# Editing a minibinder against the UPF0301 protein Rmet_2743

An arginine sits in a loop of the bacterial UPF0301 protein Rmet_2743, offering a binder both a positive charge and a long flank to lean on. Around it, the site mixes hydrophobic side chains, glutamates and accessible backbone. Every structure and binding effect described here is computed, and none has been measured.

Target sequence: MATSEAPINLTNQFLIAMPGMADPTFSGSVVYLCEHNERGALGLVINRPIDIDMATLFDKIDLKLEIQPVAHQPVYFGGPVQTERGFVLHDPVGIYVSSLAVPGGLEMTTSKDVLEAVANGSGPHRFLLTLGYAGWGAGQLEDELSRNGWLTVQADPEIIFSVPPEERFAAAIRLLGIDISMLSGDAGHA

Starting binder, 64 residues: QRDAFFFLDLSEFKDAEELYAFLIKQFEELKEAGEIKNEEDYERFLFPFYIFLKMFEKLMEQEQ

Predicted structure:
Amino acid sequence: MATSEAPINLTNQFLIAMPGMADPTFSGSVVYLCEHNERGALGLVINRPIDIDMATLFDKIDLKLEIQPVAHQPVYFGGPVQTERGFVLHDPVGIYVSSLAVPGGLEMTTSKDVLEAVANGSGPHRFLLTLGYAGWGAGQLEDELSRNGWLTVQADPEIIFSVPPEERFAAAIRLLGIDISMLSGDAGHA
Amino acid sequence: QRDAFFFLDLSEFKDAEELYAFLIKQFEELKEAGEIKNEEDYERFLFPFYIFLKMFEKLMEQEQ
Repeated sequence: MATSEAPINLTNQFLIAMPGMADPTFSGSVVYLCEHNERGALGLVINRPIDIDMATLFDKIDLKLEIQPVAHQPVYFGGPVQTERGFVLHDPVGIYVSSLAVPGGLEMTTSKDVLEAVANGSGPHRFLLTLGYAGWGAGQLEDELSRNGWLTVQADPEIIFSVPPEERFAAAIRLLGIDISMLSGDAGHA
Repeated sequence: QRDAFFFLDLSEFKDAEELYAFLIKQFEELKEAGEIKNEEDYERFLFPFYIFLKMFEKLMEQEQ
């Protein structure tokens, strides 16, 4: 086994929870990593809608939603940390007050202006809104990887924005060139 | 007030010291409420502060 001296940087990748993932919070989850470095990581779960849609959320934050197709889009569980705070993952990048541009062309925005733009039809072409996030401290994600808690793969924006949420786990697995049935016991499904 | 908690609008802060003080206050409130159950979890809550400060630096550069 070759030893790598280069630090691992998984920014803009998916983390796919392995079947034996010890933390039940992340069972069955796909996480998009907005930032990963030696100090830690921040990610958003992208495949777990909650029982709130955009229309309901906009009513709660006193924004008038003028675009009907958006009204029915789900809001997502982004992770267990600060579940009352909203995070908008979107493309293209825009001019929003509080944003983190992620290498690869996506942007995470936390300011109200992105939602005001969505509400009036001038917002990003594609977006996913989460409540909460997943966080890792220094070395923590690396430890979980070394214990086979996650598979990793370069993110595909189509999986984030176009694939139905219930299909995203399997779609992410397929990016690795494997079938989901190979993870749950192959050969015969007998 | 609720809008400020749900959204993090970094333009509302005059400098990084003010933003950091706000973030530390939020962290202490979470500790007091029992939402942070052990020291291992401190870093999970603190790493996003680094991200928010990084975003703030970018915002300040654009305003110059």

The arginine is the target's R85. The binder meets it with an N-terminal loop and with Q26 of helix 1, while helix 2 stretches across the target from W136 to L100. Each variant is built on the baseline, the best design so far, and compared with it.

## 1. M55R

Introducing M55R into the binder sharply decreases its predicted affinity for the target. In the baseline, M55 of helix 2 lies against the target's strand residues S99 and L100 and the neighbouring S98. With arginine, no reliable bound structure emerges, so the new contacts are unknown. Methionine is flexible and uncharged, and a plausible inference is that this spot cannot accommodate a longer side chain whose charge needs water or a partner.

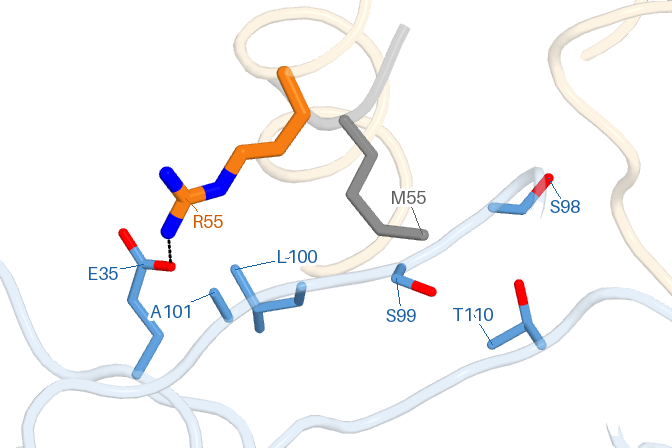
The binder's M55R edit near the target's E35, S98, S99, L100 and T110, with the old side chain in gray, the new one in orange and target residues in blue. The close-ups each come from a single predicted structure, whose polar contacts are dashed; the discussion ignores those that don't recur across predictions.

## 2. L8H and S11Y

Computed affinity after L8H and S11Y stands far below that of the baseline. Both edits lie in the binder's N-terminal loop. The backbone of L8 hydrogen-bonds to the target's S98 and T110, whereas S11 only grazes the target's V97. The variant cannot be placed on the target with confidence. Either replacing leucine with a polar ring or enlarging the serine could unsettle the loop, and the pair does not reveal which is responsible.

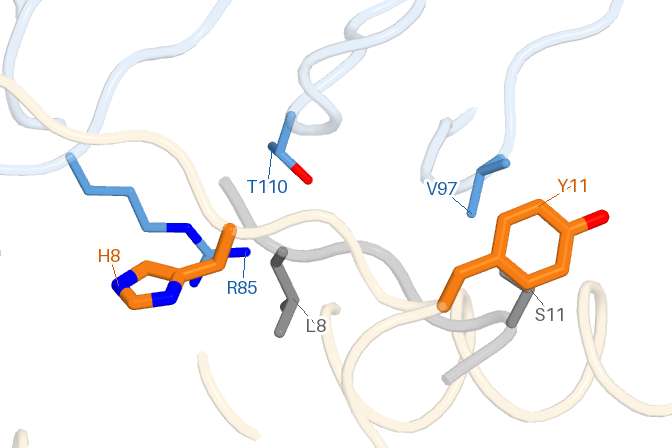
The binder's L8H and S11Y edits, with the target's R85, V97 and T110.

## 3. F6L and S11G

Introducing F6L and S11G keeps the binder's predicted affinity about where it was. In the loop, F6 rests against the target's L57, I61, R85, G86 and L131. Leucine gives up that packing but retains the backbone hydrogen bond to G86 and adds another to the target's E84. Glycine at binder position 11 brushes the target's V97, as serine did. The backbone at position 6 may matter more than its ring. The baseline stays.

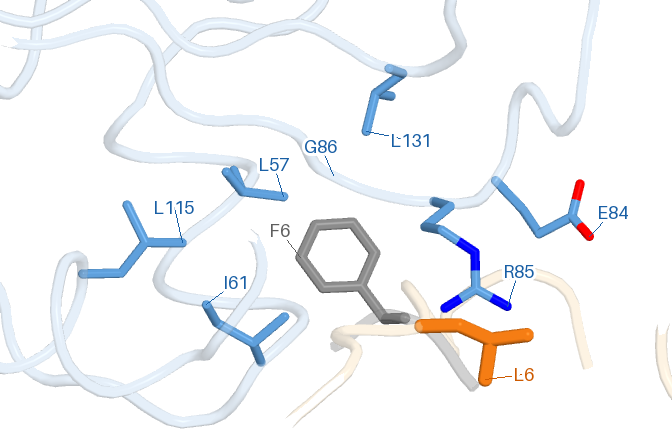
The binder's F6L edit, with the target's L57, I61, E84, R85, G86 and L131.

## 4. R2V

R2V leaves the modelled affinity essentially unchanged. R2, near the tip of the binder's loop, has no lasting contact with the target. Valine settles against the target's I52 and L131, and its backbone hydrogen-bonds to K60. A hydrophobic side chain suits the first two partners, but a chain end is often mobile, and pinning it down may cost about as much as the contacts return. The edit is not kept.

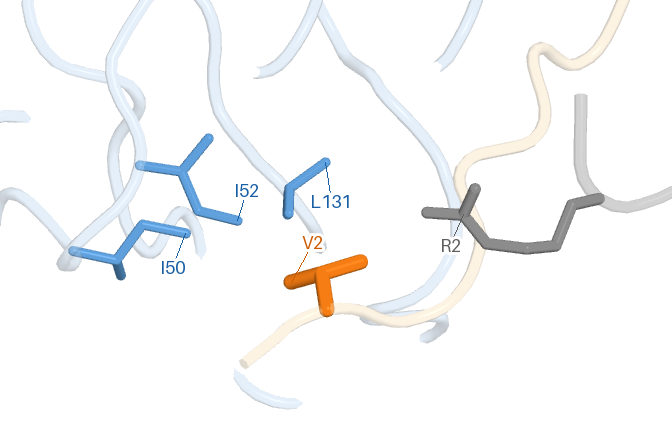
The binder's R2V edit near the target's I50, I52 and L131, with the old binder laid onto the new pose.

## 5. L10V

Predicted affinity after L10V stands above that of the baseline. Leucine and valine at this loop position do the same things, touching the target's S98 and hydrogen-bonding to it through the backbone. The differences appear elsewhere: the binder's L8 gains a backbone hydrogen bond to the target's S111, and the binder's L30 and M55 reach the target's Q82 and M108, respectively. Valine favors an extended backbone, so it may help the loop lie along the target. L10V enters the baseline.

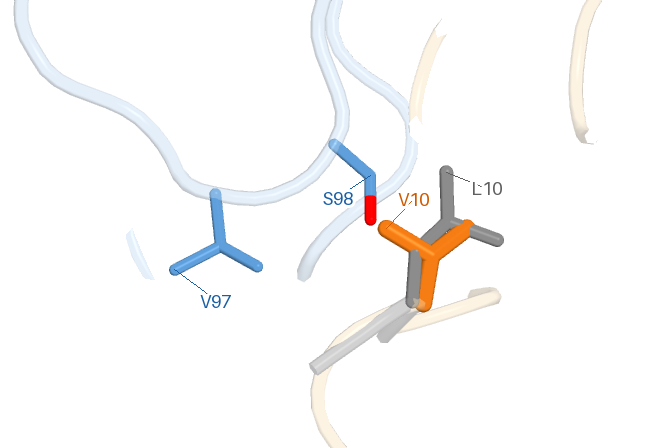
The binder's L10V edit, with the target's V97 and S98.

## 6. L8Y

Introducing L8Y greatly lowers the binder's predicted affinity. Tyrosine preserves the backbone hydrogen bonds that L8 makes to the target's S98, T110 and S111. It also hydrogen-bonds to the target's Q82 and R85 and leans on the latter, while the binder's F5 picks up the target's I61. These added contacts do not explain the loss. Since the variant carrying histidine here also fares badly, position 8 may need a nonaromatic, hydrophobic side chain to seat the loop. Leucine stays.

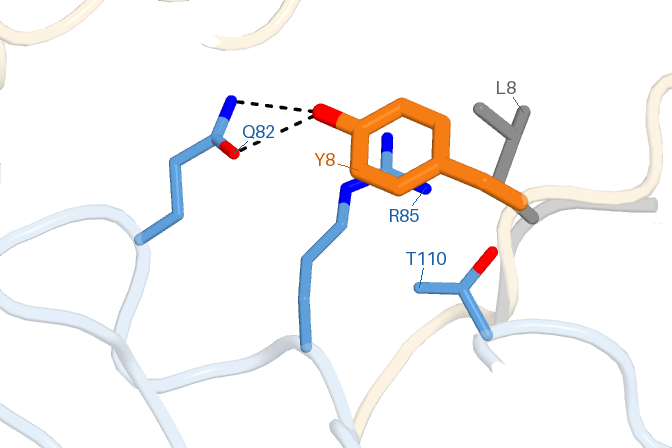
The binder's L8Y edit, with the target's Q82, R85 and T110.

## 7. F6Q and L59Y

Together, F6Q and L59Y leave the computed affinity much the same. In the current baseline, F6 touches the target's E84 and pairs its backbone with G86. Glutamine does both and adds a backbone hydrogen bond to E84. On helix 2, tyrosine at position 59 lies against the target's V97, which leucine only skims. The binder's V10 also reaches V97, but its M55 loses the target's M108. The gains and losses may cancel, and neither edit is carried forward.

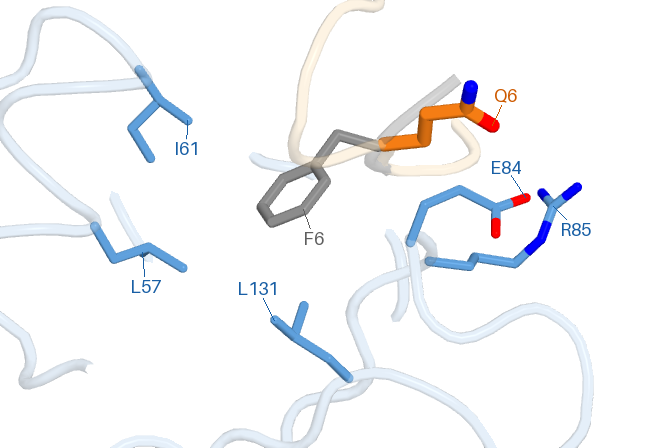
The binder's F6Q edit, with the target's L57, I61, E84, R85 and L131.

## 8. L30R

Modelled affinity after L30R is roughly level with the baseline's. L30, on helix 1, touches the target's Q82. Arginine maintains that contact and forms a salt bridge with the target's E84, while the binder's M55 again parts from the target's M108. The charges are complementary, but a salt bridge replaces favorable interactions with water and often yields little overall. The baseline keeps its leucine.

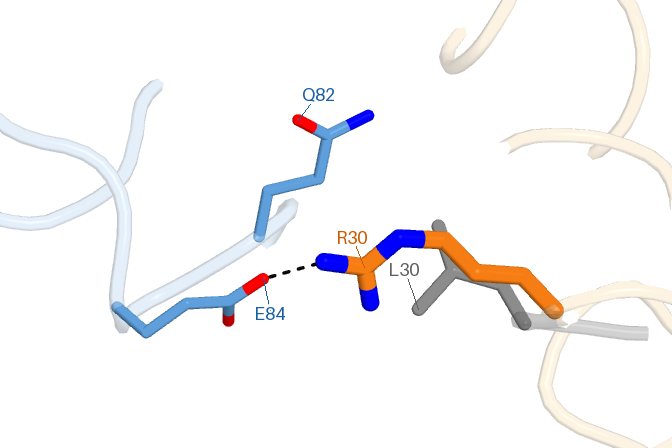
The binder's L30R edit, with the target's Q82 and E84.

## 9. K58R

Introducing K58R raises the binder's predicted affinity. In the baseline, K58 of helix 2 hydrogen-bonds to the target's S99 and forms a salt bridge with its E107. Arginine keeps both partners, and farther away the binder's F52 comes to rest on the target's R85. With the local partners unchanged, the contacts offer no clear cause, though a small adjustment in how the helix sits is possible. K58R joins L10V in the baseline.

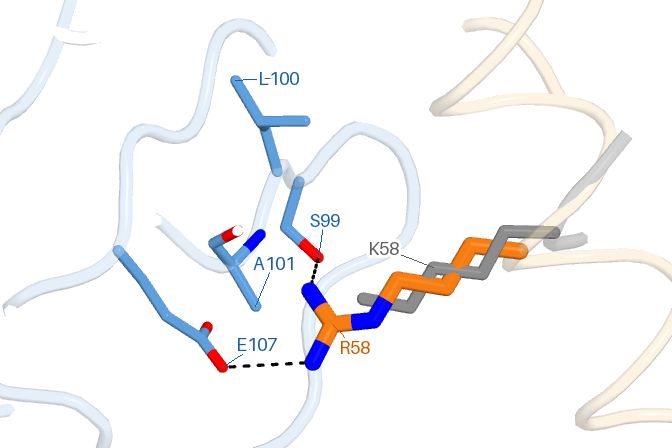
The binder's K58R edit, with the target's S99, L100, A101 and E107.

## 10. L30Y and R44I

The pair L30Y and R44I increases the predicted affinity. On helix 1, tyrosine keeps leucine's contact with the target's Q82 and also meets E84, hydrogen-bonding to it. On helix 2, isoleucine preserves arginine's packing against the target's G135 and W136 and its backbone hydrogen bond to Y133, then adds V81. Elsewhere, the binder's S11 engages the target's V97, and its I51 engages M108.

Tyrosine's ring and hydroxyl suit a polar loop, and isoleucine suits a patch of valine and tryptophan. Either could account for the gain, since neither is tested alone. Both are carried forward.

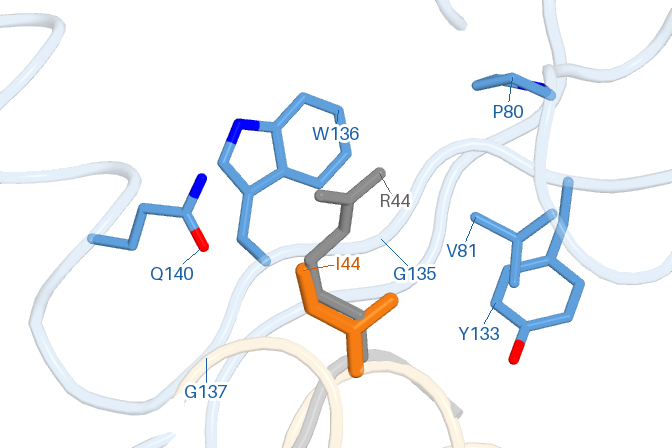
The binder's R44I edit, with the target's V81, Y133, G135, W136 and G137.

## 11. Q62R

Computed affinity after Q62R stays close to that of the baseline. Q62, near the end of helix 2, hardly reaches the target's I95. Arginine lies along that residue and hydrogen-bonds to the target backbone at G94, I95 and Y96. The binder's V10 also takes over from S11 in touching the target's V97. Bonds at the rim of an interface compete with water, which may be why they add so little. The edit is set aside.

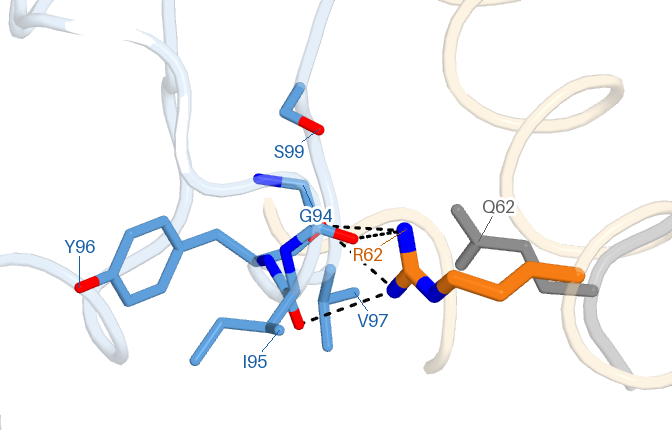
The binder's Q62R edit, with the target's G94, I95, Y96 and V97.

## 12. P48L

Introducing P48L keeps the expected affinity near the baseline's. P48 of helix 2 nestles against the target's L42 and Y133, and leucine extends that contact to R85 and F87. Its neighbours shift: the binder's I51 trades the target's L42 and M108 for E35, and the binder's I44 and Y50 gain contacts with the target's Y133 and N37, respectively. The binder's L8 loses its bond to the target's S111. The larger side chain seems to redistribute packing without improving it, and proline remains.

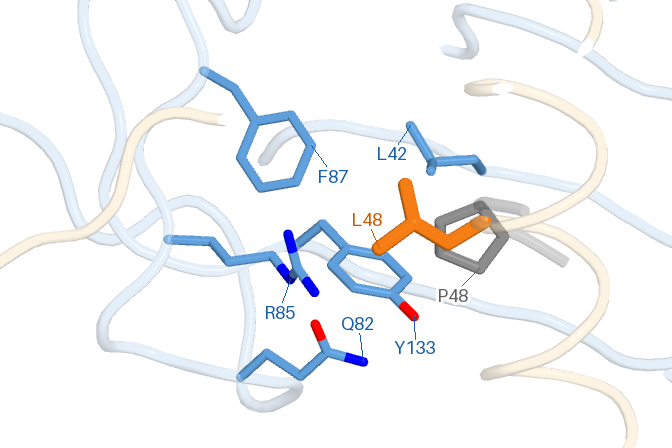
The binder's P48L edit, with the target's L42, Q82, R85, F87 and Y133.

## 13. F6Q and Q26D

F6Q with Q26D leaves the predicted affinity about the same. Glutamine at loop position 6 retains the backbone hydrogen bonds to the target's E84 and G86 but drops phenylalanine's contact with R85. On helix 1, aspartate turns Q26's hydrogen bond to that arginine into a salt bridge. Among other shifts, the binder's F52 leaves R85 and its I51 gains the target's L100. Charge pairing may simply compensate for the lost packing around the arginine. Neither edit is adopted.

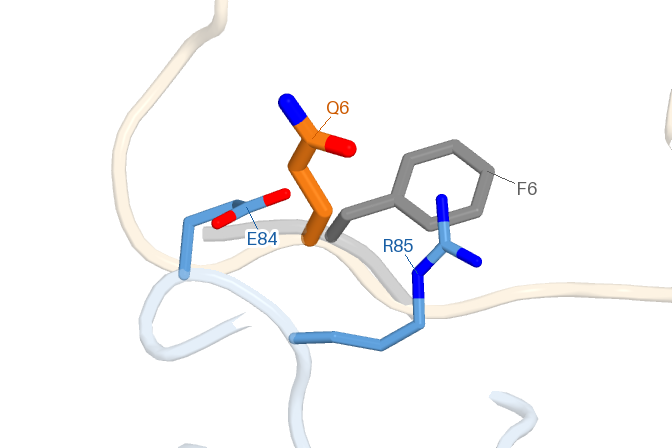
The binder's F6Q edit, with the target's E84 and R85.

## 14. K54R

Modelled affinity after K54R stands about level with the baseline's. K54 of helix 2 forms a salt bridge with the target's E35 and touches L100. Arginine holds the bridge but loses L100, which the binder's I51 picks up, and the binder's M55 loses the target's M108. Either positive side chain appears to serve beside this glutamate, so lysine stays.

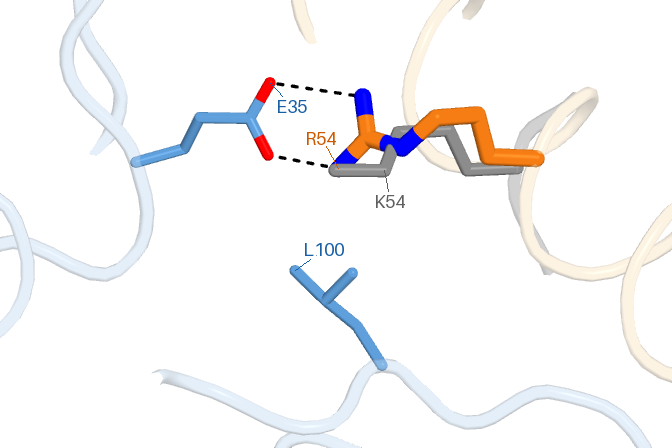
The binder's K54R edit, with the target's E35 and L100.

## 15. R58A

Introducing R58A largely preserves the binder's predicted affinity. Alanine on helix 2 makes no steady contact with the target, giving up arginine's hydrogen bonds to S99 and salt bridge with E107. Small rearrangements follow, including a hydrogen bond from the backbone of the binder's F45 to the target's Q82. Those lost bonds therefore appear dispensable in this baseline, which cautions against crediting them for the gain from K58R. Arginine is retained.

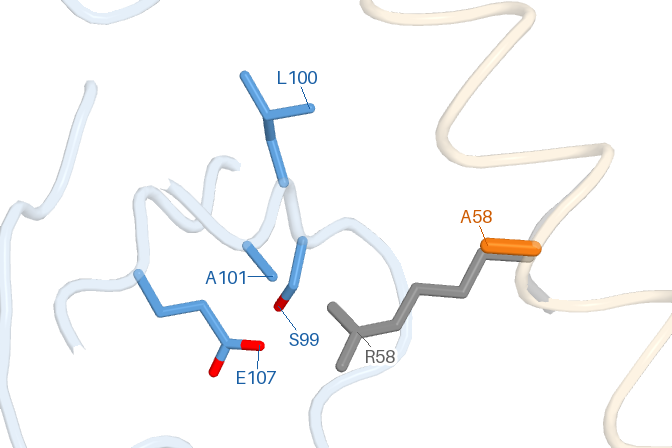
The binder's R58A edit, with the target's S99, L100, A101 and E107.

## What this target wants from a binder

The best design carries L10V, L30Y, R44I and K58R. Its predicted affinity is far higher than the starting binder's, and its interface is modelled with confidence.

Final binder: QRDAFFFLDVSEFKDAEELYAFLIKQFEEYKEAGEIKNEEDYEIFLFPFYIFLKMFERLMEQEQ

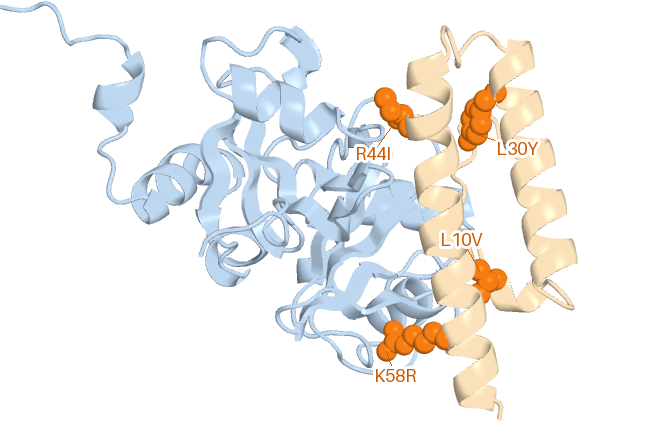
The whole final complex, with the target in pale blue, the binder in pale orange and the side chains that differ from the start as orange spheres.

The predictions favor a binder loop that hydrogen-bonds through its backbone: position 6 to the target's E84 and G86, position 8 to S98, T110 and S111, and position 10 to S98. Leucine is preferred at 8 and valine at 10, while 6 tolerates leucine or glutamine in the pairs tried. The binder's F5 and F7 cover hydrophobic target residues including L57, L115 and L131, though neither is tested by an edit.

On the helices, the predictions favor methionine at binder position 55, against the target's L100 and M108, and the combination of tyrosine at 30, beside Q82 and E84, with isoleucine at 44, beside V81 and W136. The binder's untested F47 spans the target's E35 to L42. Lysine or arginine suits binder position 54. Arginine outperforms lysine at 58, although alanine does about as well as arginine. Around the target's R85, an added salt bridge or extra packing brings no clear benefit in these variants.

The edits to avoid are arginine at binder position 55, tyrosine at 8, and histidine at 8 paired with tyrosine at 11. Extra contacts at the edges, as at positions 2 and 62, are not enough to improve predicted binding.